# Exploring a minibinder against an FAD-binding FR-type domain

Target, an FAD-binding FR-type domain-containing protein from unclassified Spirochaetota: MQAALHQVLAVRPLSPLAYLLRRERGALEFQPGQYVRLALPGLPAQREYSVYSAPGEPFLELLIREMTGGLLSPRLRRCRPGEALEVEGPFGEFLLREDDPGGAFLFVATGTGIAPFHCFARSYPGLDYLLLHGVARSAELYGAADFDAGRILPCLSREQVGREQGAAFEGRVTDFLRAHPPAAERLFYLCGGCDMIYEIFAILRRRGVPAERIFAEVYF

Starting minibinder, 90 residues: SLDQEFLKDFLRQAKKFLDILKVAVKDQKEPSEELLKLIAELMEEVIETEKMDIKDPRATIEYLFKKLRDLAKKIHEKPPNIHINSEEQG

Predicted structure:
């Protein structure tokens, strides 16, 4: 019991650039969809990451993409068990509406934008959703097994879809939504890169989805 | 430099984000003219920043990101619920 700071428990690579950073759970109280601010002692950079693990799990886990030239994410990838990790939070309001009992959700993620949806799915049993996850290639998929069977559809933008890819869509998430227009009464949750969210927002708005039914967490 | 490329990409995305906010505010039953003015002012600042010789790209990104976040929080107090975080700054 000598740790005054919460320690890194593991860093697990998931793809060439994405990894899970697991820290001691600590006492942080948060709601699914919120993010935290990470820092390393002695390094002035701070960055925010959506919480990947559910509030009830005995660890705190963050899905992180290493950014070439980044001030923090390359160093977080090199953390070893026992190193101190500073976590400040919770922050953010990317939350599911609690009083929508019949609402079917459409979740759209690119890259590590899947993190809040992972937290939603693990936190809310029986959630009625379809998740579109855009990545370049199937080797870049994360955590698909942690979602309910039949509720996640990978969209592969730089890989042809054949037998080896299983149930997947060949194209970007935006291509999928153009080809398969969603019902306007769904609640739409978007998380990931700004370009994806900009384009999907335009698609949904052109289809008559009111902005009040569109929720987004834009990763800058 | 790599930092200049980060800034260039950030400014491009900031303009797209501000356009999302503008559309969202105009979709409200009674669109807030104050919010529309604040969005337009920040868009002008982003556009002017693109024309400048920026000596400290990282500091400029941090400054503009904070302004984008503050604006998004004001809109968040009214539908729709649109947020940002710094995850892709690395």
């Amino acid at each position: 019991m000598q740790a005054a700071l919460h320690q890194v428990l593991a860093v697990r690579p998931l793809s060439p650039l994405a990894y899970l950073l697991r820290r001691e759970r600590g006492a942080l109280e948060f709601q699914p969809g919120q993010y935290v601010r990470l820092a390393l002692p002695g390094l002035p950079a701070q960055r925010e990451y959506s919480v990947y693990s559910a509030p009830g799990e005995p660890f705190l886990e963050l899905l992180i993409r290493e950014m070439t030239g980044g001030l923090l994410s390359p160093r977080l990838r090199r953390c070893r068990p026992g190193e101190a990790l500073e976590v400040e939070g919770p922050f953010g309001e990317f939350l599911l509406r609690e009083d929508d009992p019949g609402g079917a959700f459409l979740f759209v993620a690119t890259g590590t934008g899947i993190a809040p949806f992972h937290c939603f799915a693990r936190s809310y049993p029986g959630l009625d959703y379809l998740l579109l996850h855009g990545v370049a290639r199937s080797a870049e998929l994360y955590g698909a097994a942690d979602f309910d069977a039949g509720r996640i559809l990978p969209c592969l933008s730089r890989e042809q879809v054949g037998r080896e890819q299983g149930a997947a869509f060949e194209g970007r998430v935006t291509d999928f939504l153009r080809a398969h227009p969603p019902a306007a009464e769904r609640l739409f949750y978007l998380c990931g890169g700004c370009d994806m969210i900009y384009e999907i927002f335009a698609i949904l708005r052109r289809r008559g989805v009111p902005a009040e039914r569109i929720f987004a967490e834009v990763y800058f | 430099s790599l930092d200049q490329e980060f800034l260039k990409d950030f400014l491009r995305q900031a303009k797209k984000f501000l356009d999302i906010l503008k559309v969202a505010v105009k979709d409200q039953k009674e669109p807030s003219e104050e919010l529309l003015k604040l969005i337009a002012e920040l868009m002008e600042e982003v556009i002017e920043t693109e024309k400048m010789d920026i000596k400290d790209p990282r500091a400029t990104i941090e400054y503009l990101f904070k302004k984008l976040r503050d604006l998004a929080k004001k809109i968040h107090e009214k539908p729709p619920n649109i947020h940002i975080n710094s995850e892709e700054q690395g």

The binder's first helix lies along target D195, Y198, F201 and R205, while a binder strand pairs with the target backbone from A216 to F220. The third helix and the tail approach target R47 and E48.

All structures and binding effects here are computed rather than measured. Each candidate makes two replacements in the reference, the best design so far, which is initially the starting binder.

## F to K at position 6, Q to L at position 89

Q: Briefly, what do these replacements do to binding?

A: They are predicted to improve it. In the first helix, K6 trades packing against target G69 for a hydrogen bond to the T68 backbone. In the tail, L89 still touches target R47 and F220, where a nonpolar side chain may fit better. Binder E62 also gains a salt bridge to R47. Either replacement could be responsible, and both enter the reference.

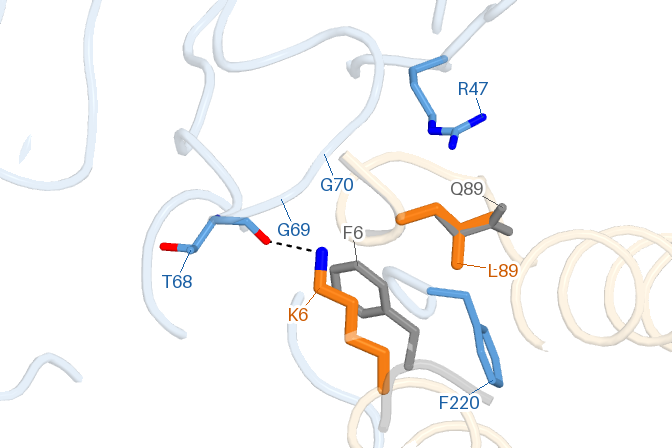
F to K at position 6 and Q to L at position 89 near target R47, T68 and F220, with old side chains gray, new ones orange and target residues blue. In every panel, a dashed line is a polar contact in that particular model; the discussion ignores those that don't recur across predictions.

## S to M at position 86, E to N at position 87

Q: Suppose these are introduced into the tail. What happens to binding?

A: Probably little, according to the prediction, so the reference stays. M86 loses serine's side-chain hydrogen bonds to target E48, and N87 loses those to target S50 and Y219. Their backbone bonds persist, which may cushion the losses.

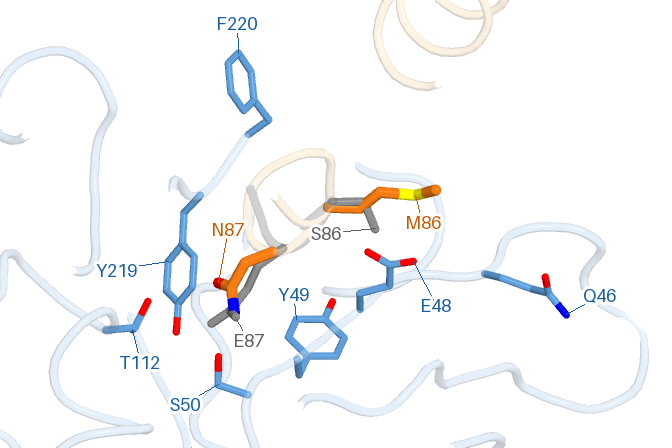
S to M at position 86 and E to N at position 87, near target E48, S50 and Y219.

## F to Y at position 65, P to R at position 80

Q: Does this pair impair binding?

A: No, predicted binding is left intact. In the third helix, Y65 stays against target F220 and adds a hydrogen bond to E48. Loop residue R80 forms a salt bridge with target E93. The extra contacts bring no evident advantage, and neither replacement is kept.

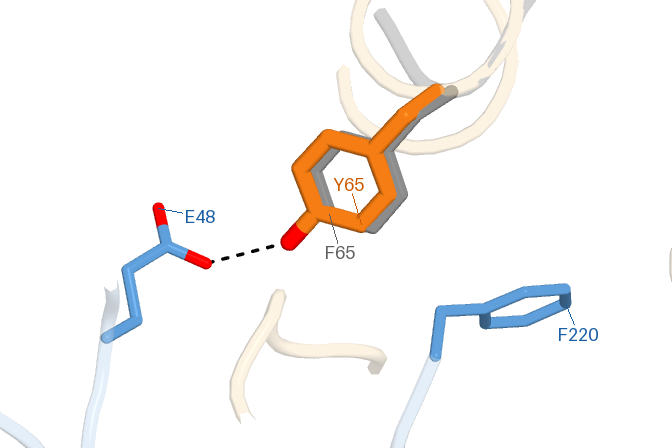
F to Y at position 65, beside target E48 and F220.

## Q to M at position 13, E to D at position 87

Q: Verdict on this candidate?

A: Detrimental to predicted binding. In the first helix, M13 touches target C194 as glutamine does. D87 keeps its charge but loses hydrogen bonds to target S50 and Y219, perhaps through shorter reach. Asparagine loses these too in a neutral candidate, so they hardly explain the decline alone.

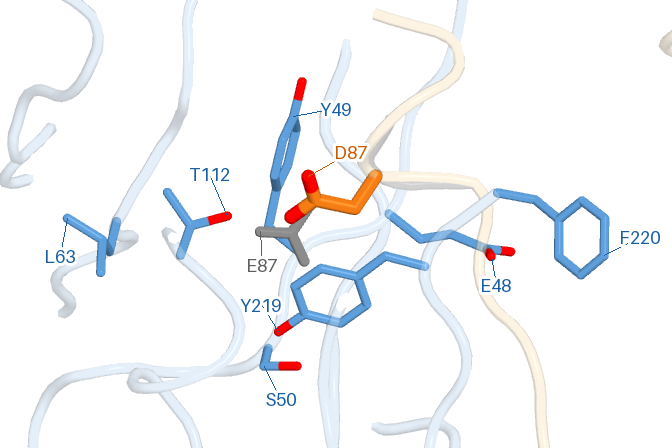
E to D at position 87, near target Y49, S50 and Y219.

## F to M at position 17, S to N at position 86

Q: How would you characterise their effect?

A: Unfavourable: modelled binding suffers. M17, in the first helix, still meets target V218 and F220, but may fill that space less well than a ring. N86 exchanges one hydrogen bond to target E48 for packing against R47 and E48. This candidate cannot separate their effects.

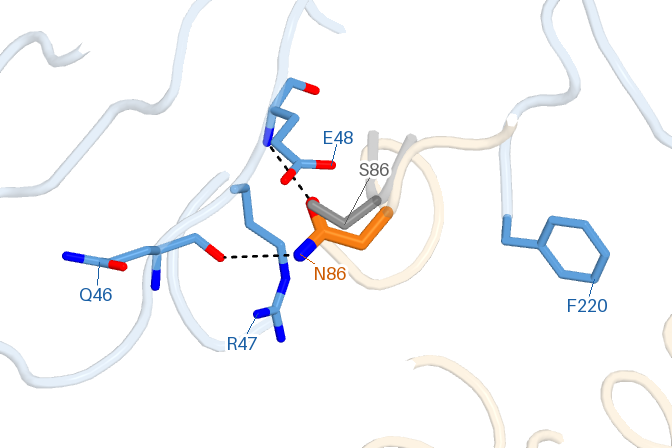
S to N at position 86, beside target R47 and E48.

## R to A at position 12, Q to M at position 13

Q: Do these give better affinity than the reference has?

A: No, poorer predicted affinity. Alanine removes a salt bridge from the first helix to target D195, while M13 reaches target F220 as well as C194. The lost charge pair is a plausible cause, although methionine may share the blame.

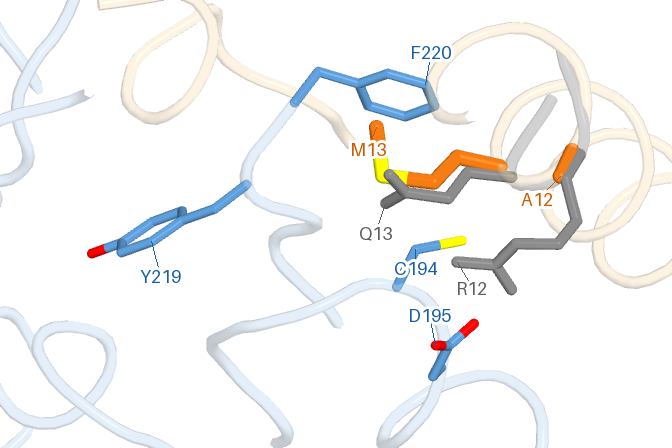
R to A at position 12 and Q to M at position 13, near target C194, D195 and F220.

## R to H at position 69, G to W at position 90

Q: In brief, any effect on binding?

A: Essentially none is predicted. H69, in the third helix, hydrogen-bonds to target Y35, shedding both an attraction to E48 and a likely repulsion from R37. Terminal W90 gains contact with target G69 but loses backbone bonds to L72 and S73. These trades may cancel.

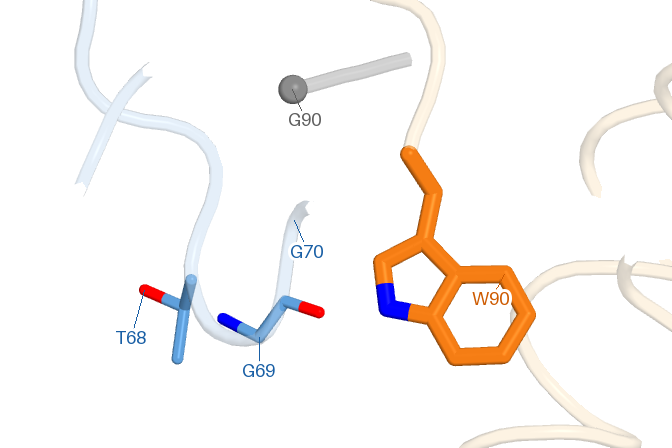
G to W at position 90 near target T68 and G69, with the old binder laid onto the new pose.

## F to W at position 10, P to L at position 80

Q: Suppose the binder carries these. How does binding respond?

A: Little change is expected. In the first helix, W10 rests against target F220 as phenylalanine does, suggesting room for either ring. L80 lets go of target E93, a contact that appears dispensable here.

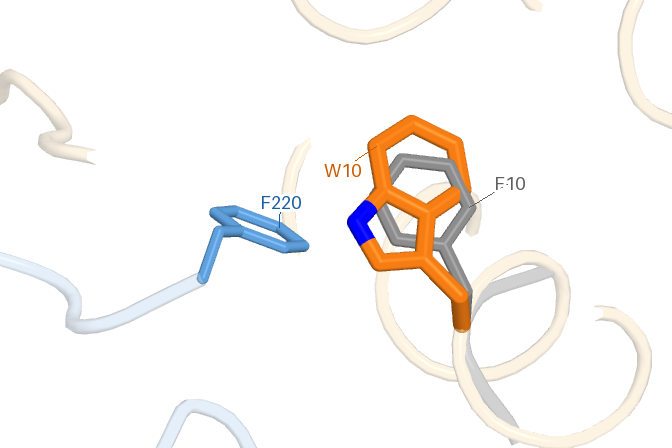
F to W at position 10, beside target F220.

## K to Y at position 16, N to D at position 81

Q: Do these replacements impair binding?

A: Yes, computed binding is impaired. Y16 keeps the first helix against target Y198 but cannot form lysine's salt bridge with D195. Loop residue D81 pairs with target R97, yet lacks the amide that donates hydrogen bonds to the target backbone at A211, E212 and I214. Either loss could matter.

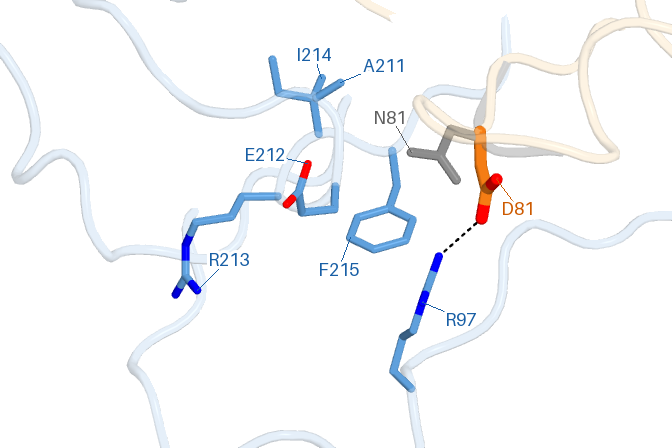
N to D at position 81, near target R97, A211, E212 and I214.

## L to F at position 2, R to K at position 12

Q: Verdict on this first-helix pair?

A: Detrimental, by prediction. F2 touches target G69 as well as T68, but binder K6 loses its bond to T68. K12, though still positive, no longer holds target D195, suggesting that arginine's reach or geometry matters.

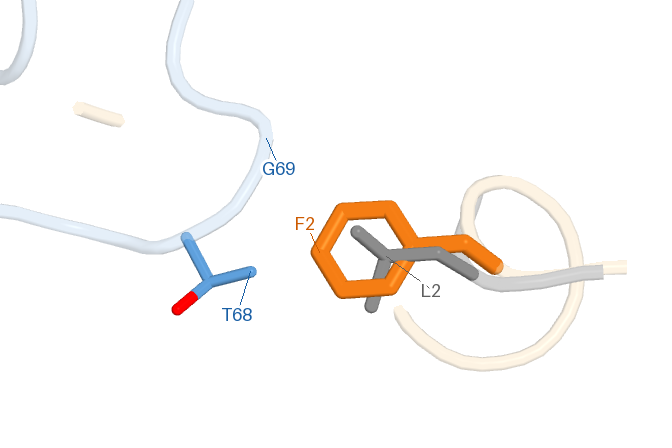
L to F at position 2, beside target T68 and G69.

## K to N at position 6, F to W at position 65

Q: How is their effect best described?

A: Unfavourable: predicted binding weakens. The shorter N6 loses the hydrogen bond to target T68. W65 remains against target F220, but its bulk may shift the helices, since binder L2, V23 and R58 each lose a contact.

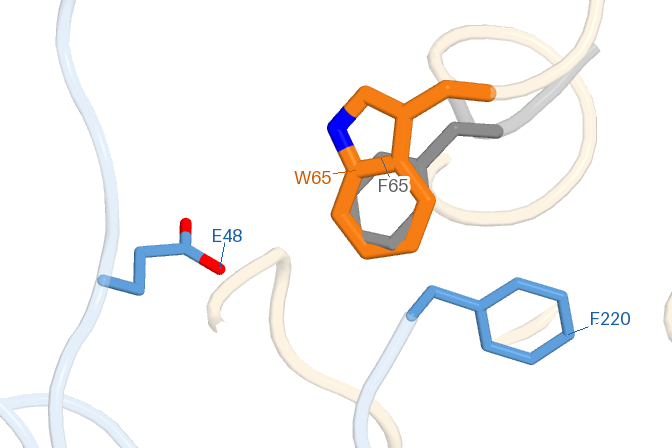
F to W at position 65, beside target E48 and F220.

## S to Y at position 86, E to N at position 88

Q: Does this candidate beat the reference on affinity?

A: No, computed affinity is about equal. Y86 swaps serine's side-chain hydrogen bonds for packing on target R47 and E48. N88 adds a bond to the backbone of target Y219. Both retain their backbone bonds, which may explain the tail's tolerance.

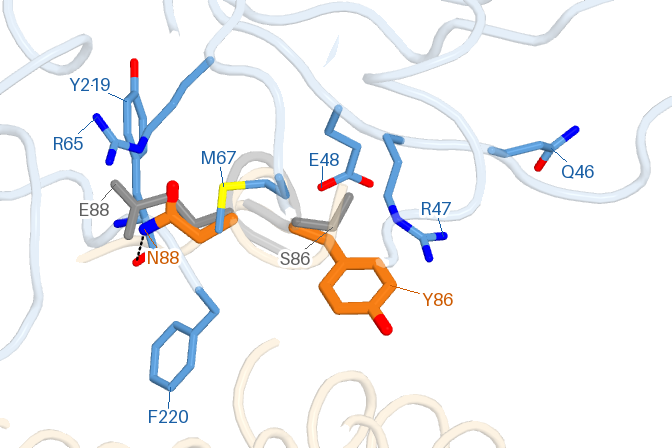
S to Y at position 86 and E to N at position 88, near target R47, E48 and Y219.

## L to M at position 2, K to R at position 16

Q: Briefly, how does binding fare?

A: It is predicted to hold steady. M2 keeps the contact with target T68. R16 preserves those with target D195 and Y198 and adds a salt bridge to E199. Both replacements conserve the side chain's character, and the added bridge brings no clear gain.

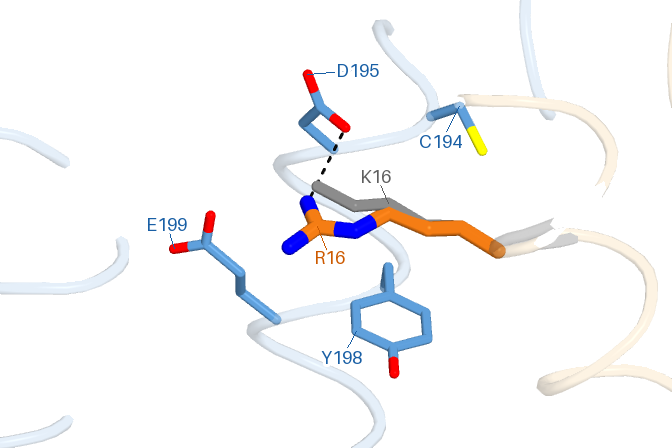
K to R at position 16, near target D195, Y198 and E199.

## R to K at position 12, D to H at position 27

Q: Suppose both enter the first helix. What happens?

A: Binding is expected to weaken. K12 again fails to hold target D195. H27 hydrogen-bonds to target R205 but forfeits aspartate's salt bridge there and its bond to the A211 backbone. Losing these charge pairs may loosen the helix.

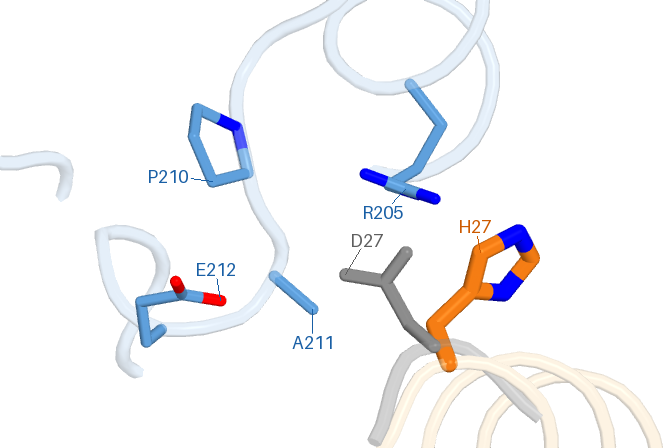
D to H at position 27, beside target R205 and A211.

## E to K at position 62, E to F at position 87

Q: Verdict on replacing these glutamates?

A: Neutral in the prediction. Reversing the charge at position 62, in the third helix, breaks the salt bridge to target R47. F87 lies against target Y49, S50 and Y219 without glutamate's hydrogen bonds. Aromatic packing may compensate, but the contacts leave the result largely unexplained.

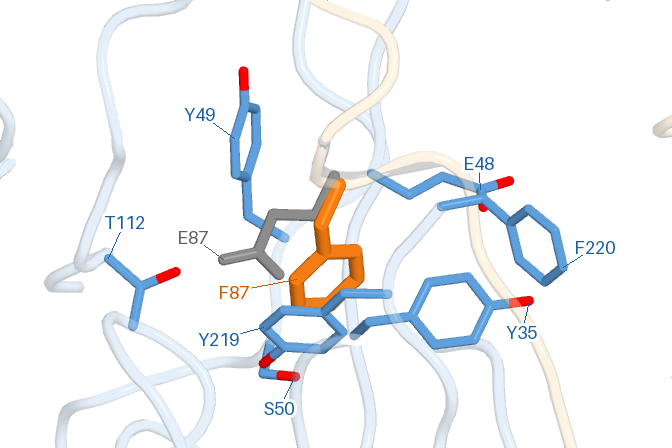
E to F at position 87, near target Y49, S50 and Y219.

## F to N at position 17, E to D at position 88

Q: How would you characterise this candidate?

A: Strongly unfavourable: predicted binding suffers greatly. N17 loses target V218 and puts a small polar amide against F220, whereas D88 retains glutamate's contacts with target Y219 and F220. Lost hydrophobic packing is the likelier cause, consistent with the milder decline with M17, though neither replacement is tested alone.

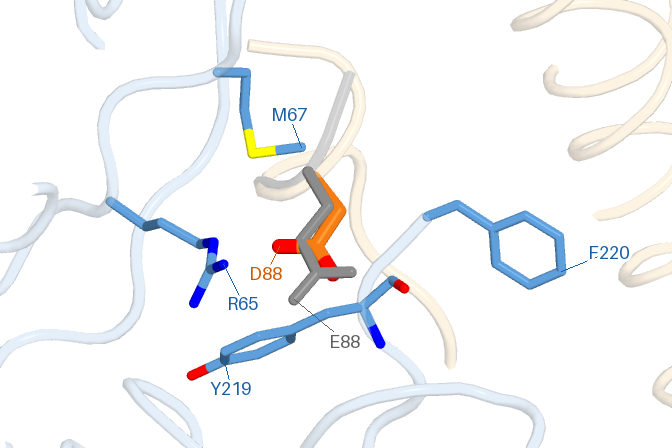
E to D at position 88, near target Y219 and F220.

## Q to H at position 13, E to D at position 62

Q: Is affinity better than that of the reference?

A: No, modelled affinity is similar. H13 keeps target C194, adding contact with F220 and a hydrogen bond to D195. The shorter D62 loses its salt bridge to target R47, possibly offsetting that gain.

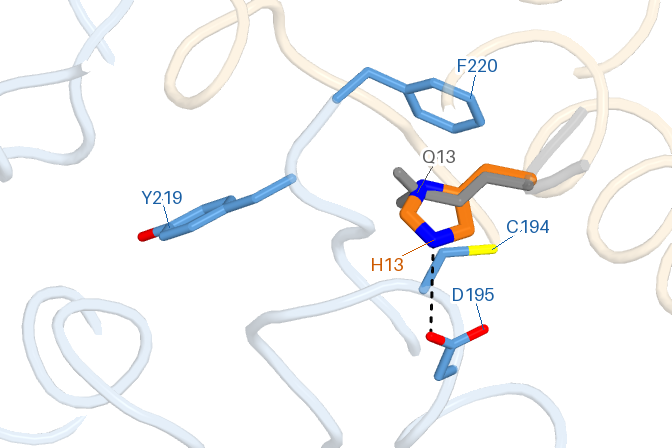
Q to H at position 13, near target C194, D195 and F220.

## H to T at position 83, S to N at position 86

Q: In short, what do these do to binding?

A: They improve predicted binding, and both are kept. T83 gives up target E93 and F94, retains the strand pairing, and adds hydrogen bonds to A216 and E217. Threonine's branched side chain also generally suits strands. N86 again packs against target R47 and E48. It appears in a weaker candidate too, which points toward T83 without isolating it.

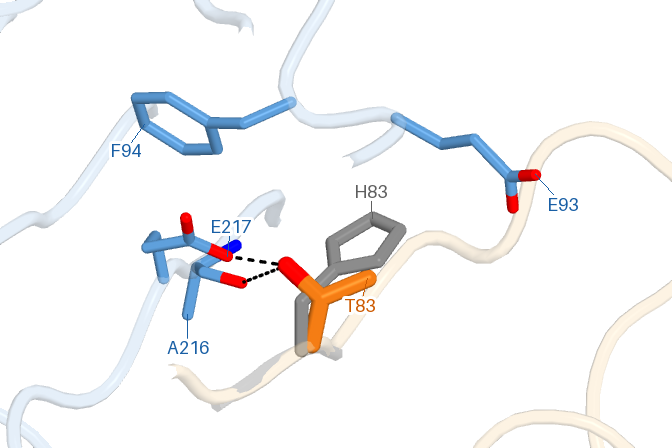
H to T at position 83, near target E93, F94, A216 and E217.

## The resulting design

The best design overall: SLDQEKLKDFLRQAKKFLDILKVAVKDQKEPSEELLKLIAELMEEVIETEKMDIKDPRATIEYLFKKLRDLAKKIHEKPPNITINNEELG

It carries K6, T83, N86 and L89, and is predicted to bind better than the start, with a confidently modelled interface.

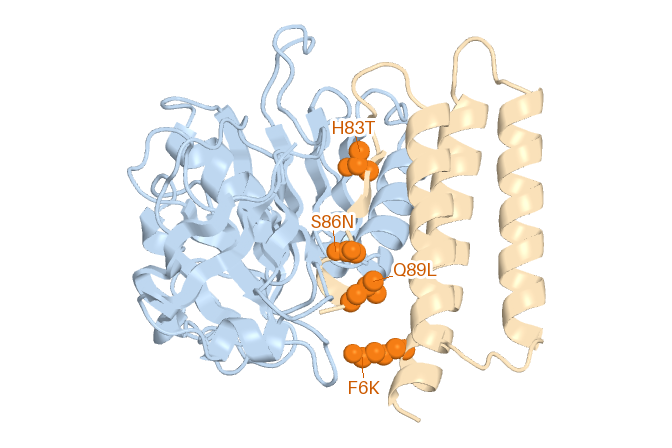
The final complex, with the target pale blue, the binder pale orange and side chains that differ from the start as orange spheres.

## What this target wants

Because the replacements come in pairs, these preferences are inferences. The predictions favor hydrophobic cover for target V218 and F220, especially from binder F17, alongside F10, F65, L68 and I84. They also favor complementary charges along the first helix: R12 and a positive residue at 16 facing target D195, and D27 facing target R205.

Along the binder's strand and tail, they favor intact backbone pairing, an amide at 81, and T83 together with N86. Lysine at 6 is favored together with leucine at 89. Binder positions 80 and 86 accept varied side chains, and an added salt bridge does not guarantee a gain.

The predictions argue most strongly against a small polar residue at binder position 17. They also caution against shortening R12, removing the charge at 16 or 27, methionine at 13, and combining asparagine at 6 with tryptophan at 65.